# Tuning a minibinder against a Ras-associating domain

This site asks a binder to do two kinds of chemistry at once: cover hydrophobic side chains spread over strands and a helix, and accommodate the charged and polar groups among them, which are costly to strip of water. The target is a Ras-associating domain-containing protein from the coral family Pocilloporidae, and the binder is a helical protein of 66 residues.

Target sequence: MFITVVYGEQEEVLFNTDCRLKLLLDCIKKLCKCEMQAEVDLCEVTGHPKYLQHQPQESYATNFLKPREKYVLIQMERENGKSFYKPLLRDKSIITDHFLASLEKDMAEREVSRSPGADRLRTKRNSLKPGRTGTSGKTKPRALSMNKNS

Starting binder: SMAPRRREAAEMEAVLDYIDRYLRERYGEEAYQEFKRFVPKRPFATPKQIMAIFRRFLREYRARNQ

A model of the two together, with the target as the first chain:
């Protein structure tokens, strides 16, 4: 089961995802000529990172990646104390303004979600009350929408 | 110039499509699924390596289904 990773000017490499996630990520860095200390991820062409560094590294990569799909190689960069992923692909037909906006928004939303979780562990006494204000008038369809139609 | 990796990627796609078609047409869907499990659990292989694995798979598969 293979995916395509795109990077650089017009580079494409196929990888077998029927392997442990750590092995896949290490091989991607080697074959795509990333620095060995670099942190990399794969991003859907819609601008949504897979966040593979946050998944169990001993898990099979097939659990997180679709066969025959194309993924953009993205690399962790640090600037002004902040960490973010930057695409290593220079093909502007894929790296559009929409792609970049989606990538930036996705990372910003994930950063907020991760921070509140850490705070809740430190304030274990009464963690249920503040997070329950979502019942203030809107029926959120999240619990009922499993999207089983396709 | 077309980078060696891009040319190799195109060759790999052709090899994978050939194997897929060959197994499905001659031996059915289950043979193709067995081949996918037979491929080593490694993230990278060359087109030549995949063809060598396929030839070994076929030899063993045919011997089992004599």
């Amino acid at each position: 089961m293979f995916i395509t990773v795109v990077y650089g000017e017009q580079e494409e490499v196929l990888f077998n995802t029927d392997c442990r996630l750590k092995l896949l990520l290490d091989c991607i860095k080697k074959l795509c000529k990333c620095e060995m200390q670099a942190e990399v991820d794969l991003c859907e062409v819609t601008g949504h990172p897979k966040y593979l560094q946050h998944q169990p590294q001993e898990s099979y990569a097939t659990n997180f990646l679709k066969p025959r799909e194309k993924y953009v190689l993205i690399q962790m960069e640090r600037e002004n104390g902040k960490s973010f992923y930057k695409p290593l692909l220079r093909d502007k037909s894929i790296i559009t303004d929409h792609f970049l906006a989606s990538l930036e928004k996705d990372m910003a939303e994930r950063e907020v979600s991760r921070s509140p979780g850490a705070d809740r562990l430190r304030t274990k006494r009464n963690s249920l009350k503040p997070g329950r204000t979502g019942t203030s008038g809107k029926t959120k369809p999240r619990a009922l929408s499993m999207n089983k139609n396709s | 110039s077309m980078a060696p990796r891009r040319r190799e990627a195109a060759e790999m796609e052709a090899v994978l499509d050939y194997i897929d078609r060959y197994l499905r047409e001659r031996y059915g869907e289950e043979a193709y699924q067995e081949f996918k499990r037979f491929v080593p659990k490694r993230p990278f292989a060359t087109p030549k390596q995949i063809m060598a694995i396929f030839r070994r798979f076929l030899r063993e598969y045919r011997a089992r289904n004599q």

All structures and binding changes here come from computational prediction, with nothing measured. Each trial makes a mutation in the incumbent, the best design so far, and is judged against it.

At the start, the binder's first helix lies against the target's strands, touching Phe2, Glu12, Val13 and Leu14, and makes salt bridges to target Arg68. A binder loop, Pro40 to Phe44, hydrogen-bonds to target Asn16 and reaches the target's helical residues Leu23, Leu24, Cys27 and Leu31.

## Trial 1: K41M

Owing to K41M, the predicted complex weakens sharply. In the incumbent, Lys41 of the binder loop rests against target Asp18 and forms a salt bridge with it. Methionine has a similar reach but no charge, and the variant cannot be placed reliably on the target. The missing ion pair is the likely cause, and Lys41 stays.

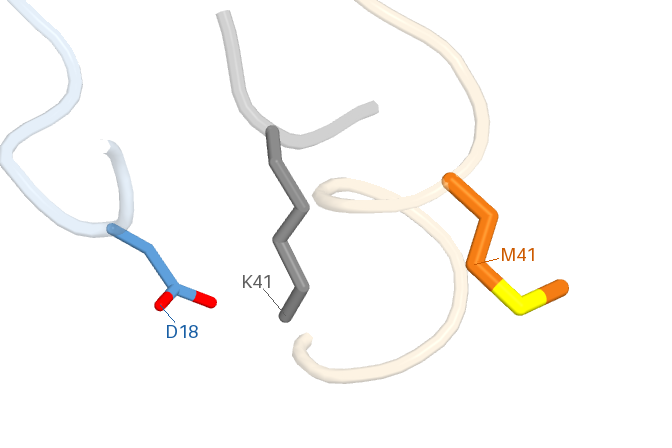
K41M laid onto the incumbent's pose beside target Asp18, with the old side chain gray, the new one orange and the target residue blue. The close-ups each come from a single predicted structure, whose polar contacts are dashed; only those that persist from model to model count as bonds in the text.

## Trial 2: M12V

The M12V substitution greatly reduces predicted affinity for the target. Binder Met12 extends from the first helix to target Leu14, whereas the valine variant has no dependable pose. Valine is shorter, and its β-branch suits a helix poorly, so it may cost both reach and local stability.

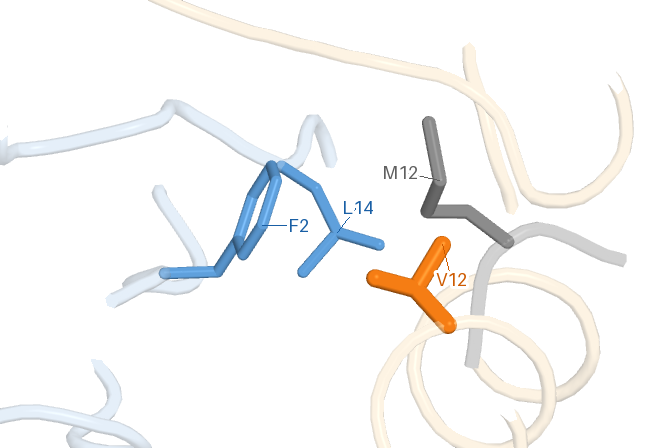
M12V with target Phe2 and Leu14.

## Trial 3: P43F

With P43F, modelled affinity is much worse. Binder Pro43 nestles among target Cys19, Leu23, Leu24 and Cys27, and shares a main-chain hydrogen bond with Asn16. No clear binding mode emerges with phenylalanine. Its ring is probably too large for this niche, and the loop also loses proline's restraint on the backbone.

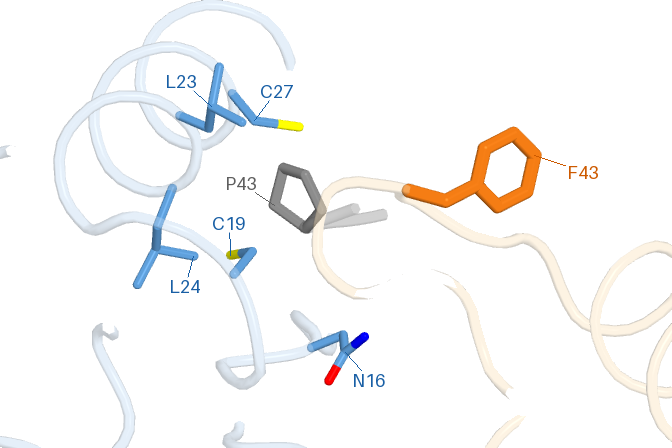
P43F laid onto the incumbent's pose, with target Asn16, Cys19, Leu23, Leu24 and Cys27.

## Trial 4: F44H

F44H weakens the computed complex. Phe44, in the binder loop, lies against target Val13 and Leu31; with histidine, the docking becomes uncertain. A smaller, more polar ring is plausibly a poor partner for these aliphatic side chains.

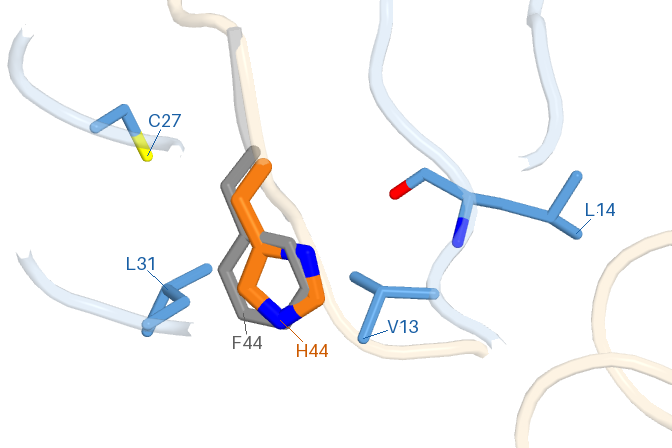
F44H with target Val13, Leu14, Cys27 and Leu31.

## Trial 5: L16G

The L16G substitution lowers expected affinity by a wide margin. Leu16 on the binder's first helix contacts target Phe2, and the glycine variant finds no convincing placement. Glycine removes the hydrophobic side chain and tends to loosen helices, and either effect could account for the loss.

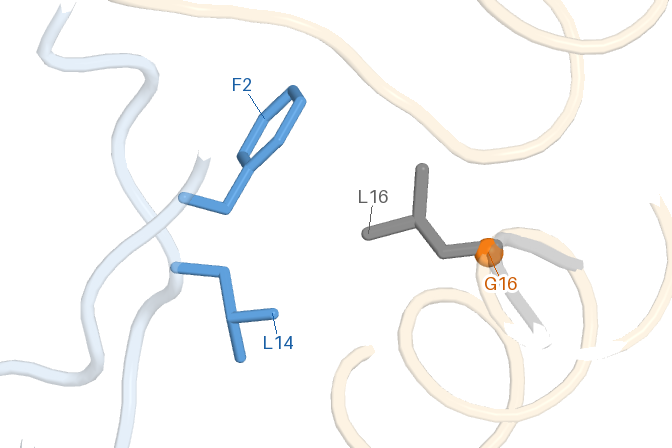
L16G laid onto the incumbent's pose, with target Phe2 and Leu14.

## Trial 6: R6Y

Next is R6Y, and predicted affinity falls steeply. Binder Arg6, early in the first helix, leans on target Gln10. The variant's pose is too uncertain to assign contacts, but a rigid aromatic ring may fit this polar spot less well than a flexible cation, especially with target Glu11 and Glu12 nearby.

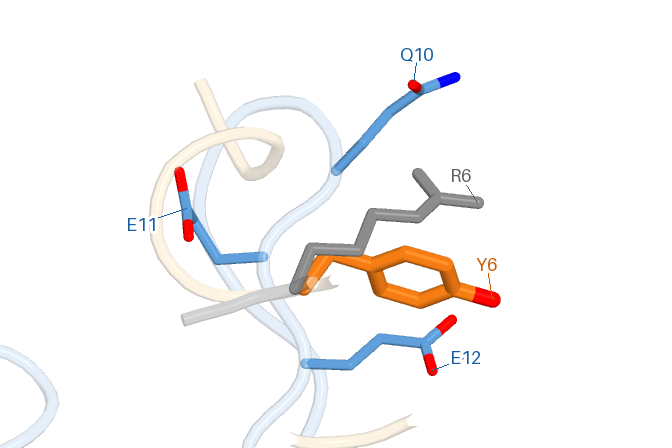
R6Y laid onto the incumbent's pose, with target Gln10, Glu11 and Glu12.

## Trial 7: I50V

Owing to I50V, the modelled complex becomes far weaker. Ile50, in the binder's third helix, only grazes target Phe2, yet trimming one carbon leaves no well-defined pose. So light a contact hardly explains the result. The isoleucine may instead support the binder's own packing.

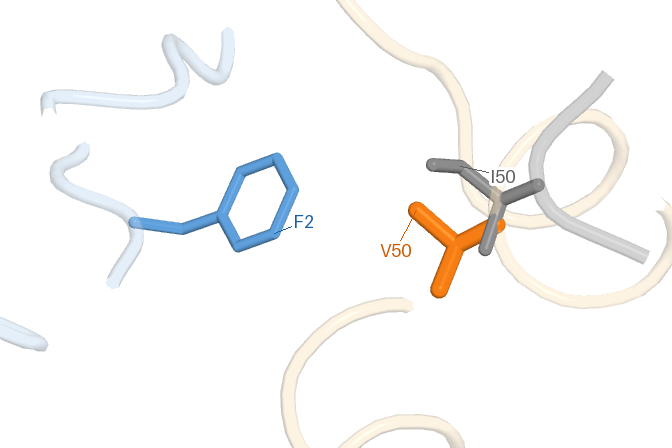
I50V with target Phe2.

## Trial 8: R56E

The R56E substitution strongly reduces computed affinity. Arg56, also in the binder's third helix, has no persistent contact with the target, and the variant does not dock reliably. The contacts offer no explanation, although reversing a charge could disturb the binder's internal or long-range electrostatics.

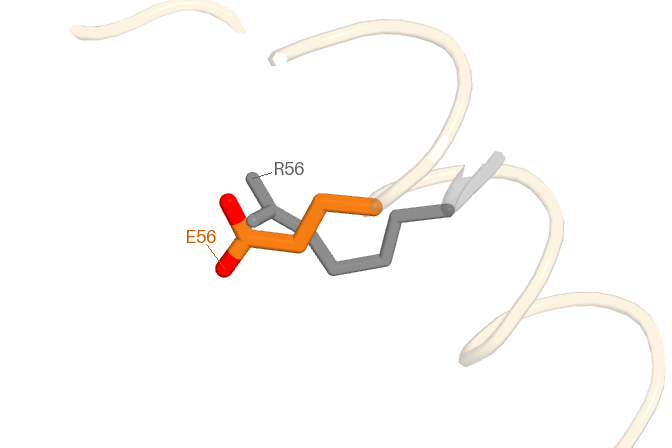
R56E, with no target residue close enough to be drawn.

## Trial 9: K41H

For K41H, expected affinity is far lower. Histidine is shorter than the binder's lysine and mostly uncharged at neutral pH, so it is unlikely to sustain the salt bridge to target Asp18. As with methionine, no trustworthy pose results. The starting design remains the incumbent.

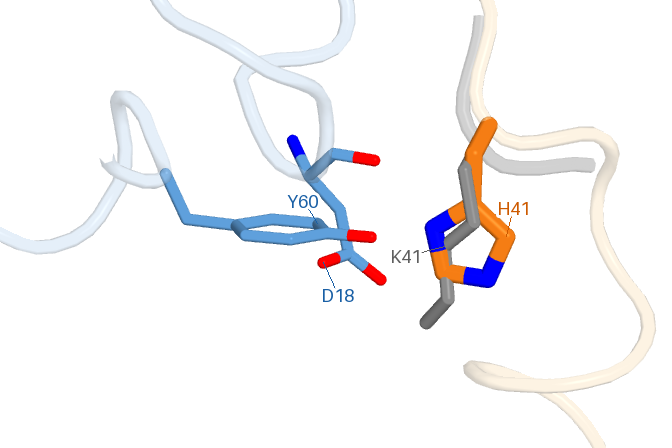
K41H with target Asp18 and Tyr60.

## Trial 10: A45I

Owing to A45I, the predicted complex strengthens. Ala45 in the binder loop makes no lasting target contact, but isoleucine reaches target Phe2 and Asn16. Elsewhere, binder Ala9 gains contact with target Leu14 and binder Met12 with target Phe2, while binder Phe44 loses target Val13. Better coverage of the hydrophobic strand surface probably outweighs that loss. A45I is carried forward.

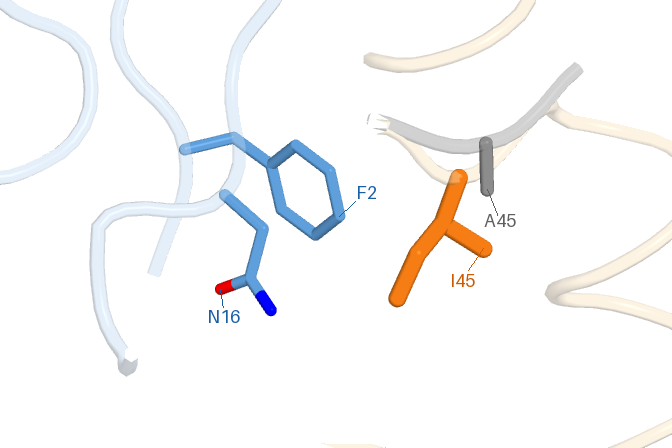
A45I with target Phe2 and Asn16.

## Trial 11: F44W

The F44W substitution reduces modelled affinity. Tryptophan touches target Leu31, as phenylalanine does in the incumbent, and finds no new partner, while binder Ile50 loses contact with target Phe2. The double ring may shift the loop without adding useful packing, and the mutation is dropped.

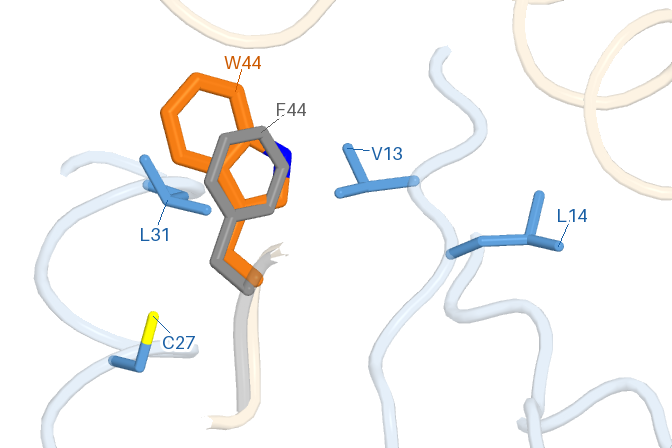
F44W with target Val13, Leu14, Cys27 and Leu31.

## Trial 12: K41N

With K41N, computed affinity is much worse. The incumbent's salt bridge from Lys41 to target Asp18 gives way to an unresolved binding mode. Asparagine can donate hydrogen bonds, but it is short and neutral. Taken with methionine and histidine, it suggests that this position needs a positive charge on a long side chain.

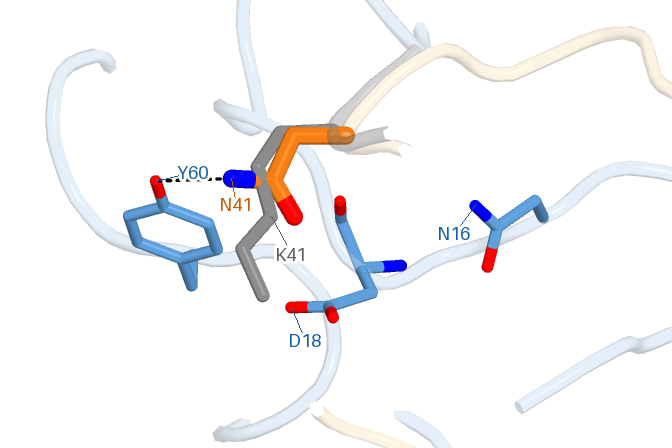
K41N with target Asn16, Asp18 and Tyr60.

## Trial 13: F44Y

F44Y strengthens the modelled complex. Tyrosine keeps the contact with target Leu31 and recovers the one with Val13. Given the histidine and tryptophan results, a single six-membered ring seems to fit best, though no hydrogen bond appears that would explain the hydroxyl's benefit.

The rest of the interface adjusts. Binder Lys41 gains target Tyr60, and binder Glu13 settles against target Leu14, close to the like charge of target Glu12. Binder Ala9, Ile45 and Ile50 lose their contacts with target Leu14, Asn16 and Phe2, respectively. Since the Ile50 contact goes here too, its loss alone is unlikely to explain the tryptophan result. The incumbent is now F44Y/A45I.

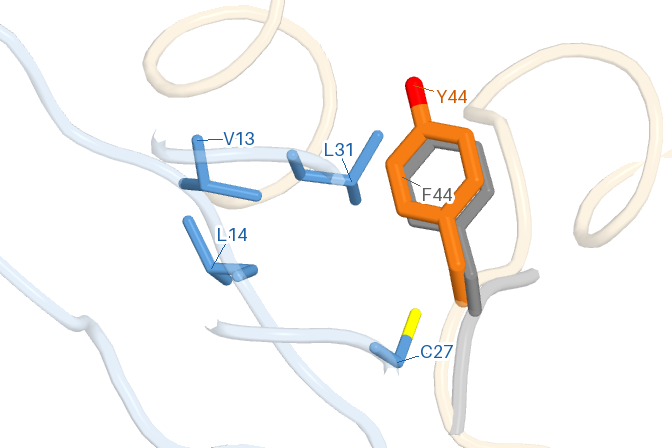
F44Y with target Val13, Leu14, Cys27 and Leu31.

## Trial 14: E13R

The E13R substitution enhances predicted affinity. Glu13 on the binder's first helix holds a carboxylate near that of target Glu12. Arginine forms a salt bridge there instead, adds a hydrogen bond to target Thr4 and still lies against Leu14. A contact between binder Lys36 and target Met1 disappears, but turning repulsion into attraction probably more than pays for it. E13R joins the incumbent.

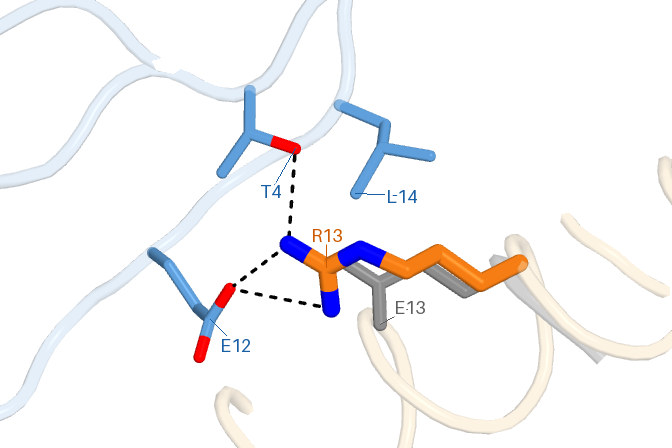
E13R with target Thr4, Glu12 and Leu14.

## Trial 15: R42K

With R42K, expected affinity is about the same. This binder loop residue hydrogen-bonds to target Asn16 through its backbone, which lysine does just as arginine did. The charge is also conserved, so the tolerance makes sense. The incumbent keeps Arg42.

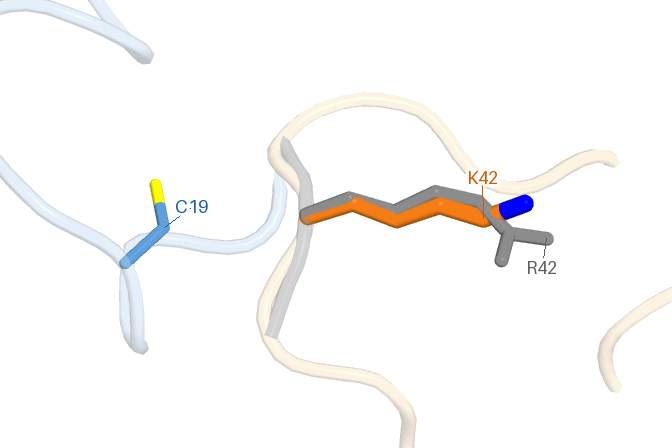
R42K with target Cys19.

## Trial 16: D20E

After D20E, the computed complex holds about as well as before. Both acids form a salt bridge from the binder's first helix to target Arg68, whose flexible side chain presumably accommodates the extra methylene. Asp20 stays.

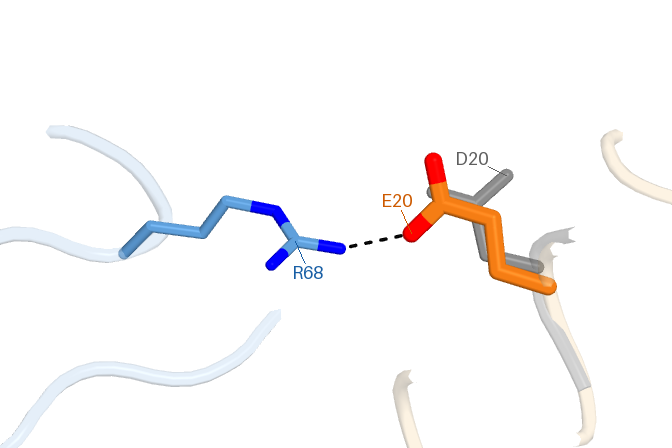
D20E with target Arg68.

## The design with E13R/F44Y/A45I

The best design overall is E13R/F44Y/A45I. It is predicted to bind far better than the start, and its interface is modelled with confidence.

Final binder: SMAPRRREAAEMRAVLDYIDRYLRERYGEEAYQEFKRFVPKRPYITPKQIMAIFRRFLREYRARNQ

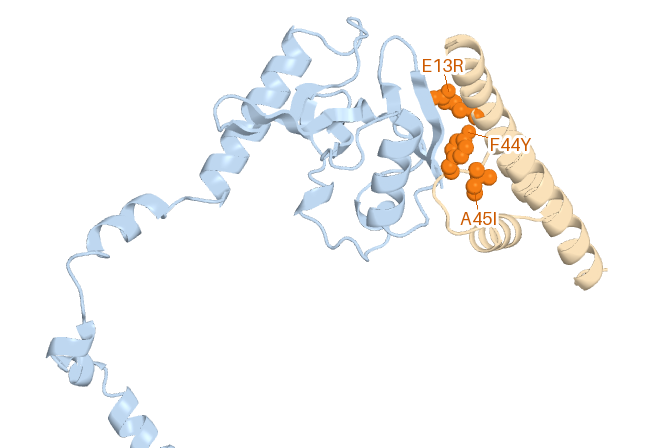
The whole final complex, with the target pale blue, the binder pale orange and the side chains that differ from the start as orange spheres.

## What this target wants from a binder

In the binder loop, the predictions favor a long cation at position 41 for target Asp18, a backbone that hydrogen-bonds to target Asn16, and a compact proline at 43 against the target's helix. At 44 they prefer tyrosine, then phenylalanine, across target Val13 and Leu31. Isoleucine is favored over alanine at 45, although it is not among the final design's steady contacts.

Along the binder's first helix, they favor substantial hydrophobic side chains, Met12 and Leu16, over target Phe2 and Leu14. Polar partners flank this patch: binder Arg6 for target Gln10, binder Arg13 for target Glu12 and Thr4, and either acid at 20 for target Arg68.

The predictions argue against neutralizing binder position 41, shrinking 12 or 16, placing an aromatic ring at 6 or 43, using histidine or tryptophan at 44, and facing target Glu12 with an acid. They also favor keeping binder Ile50 and Arg56, which shows that a residue with little or no target contact is not necessarily free to change.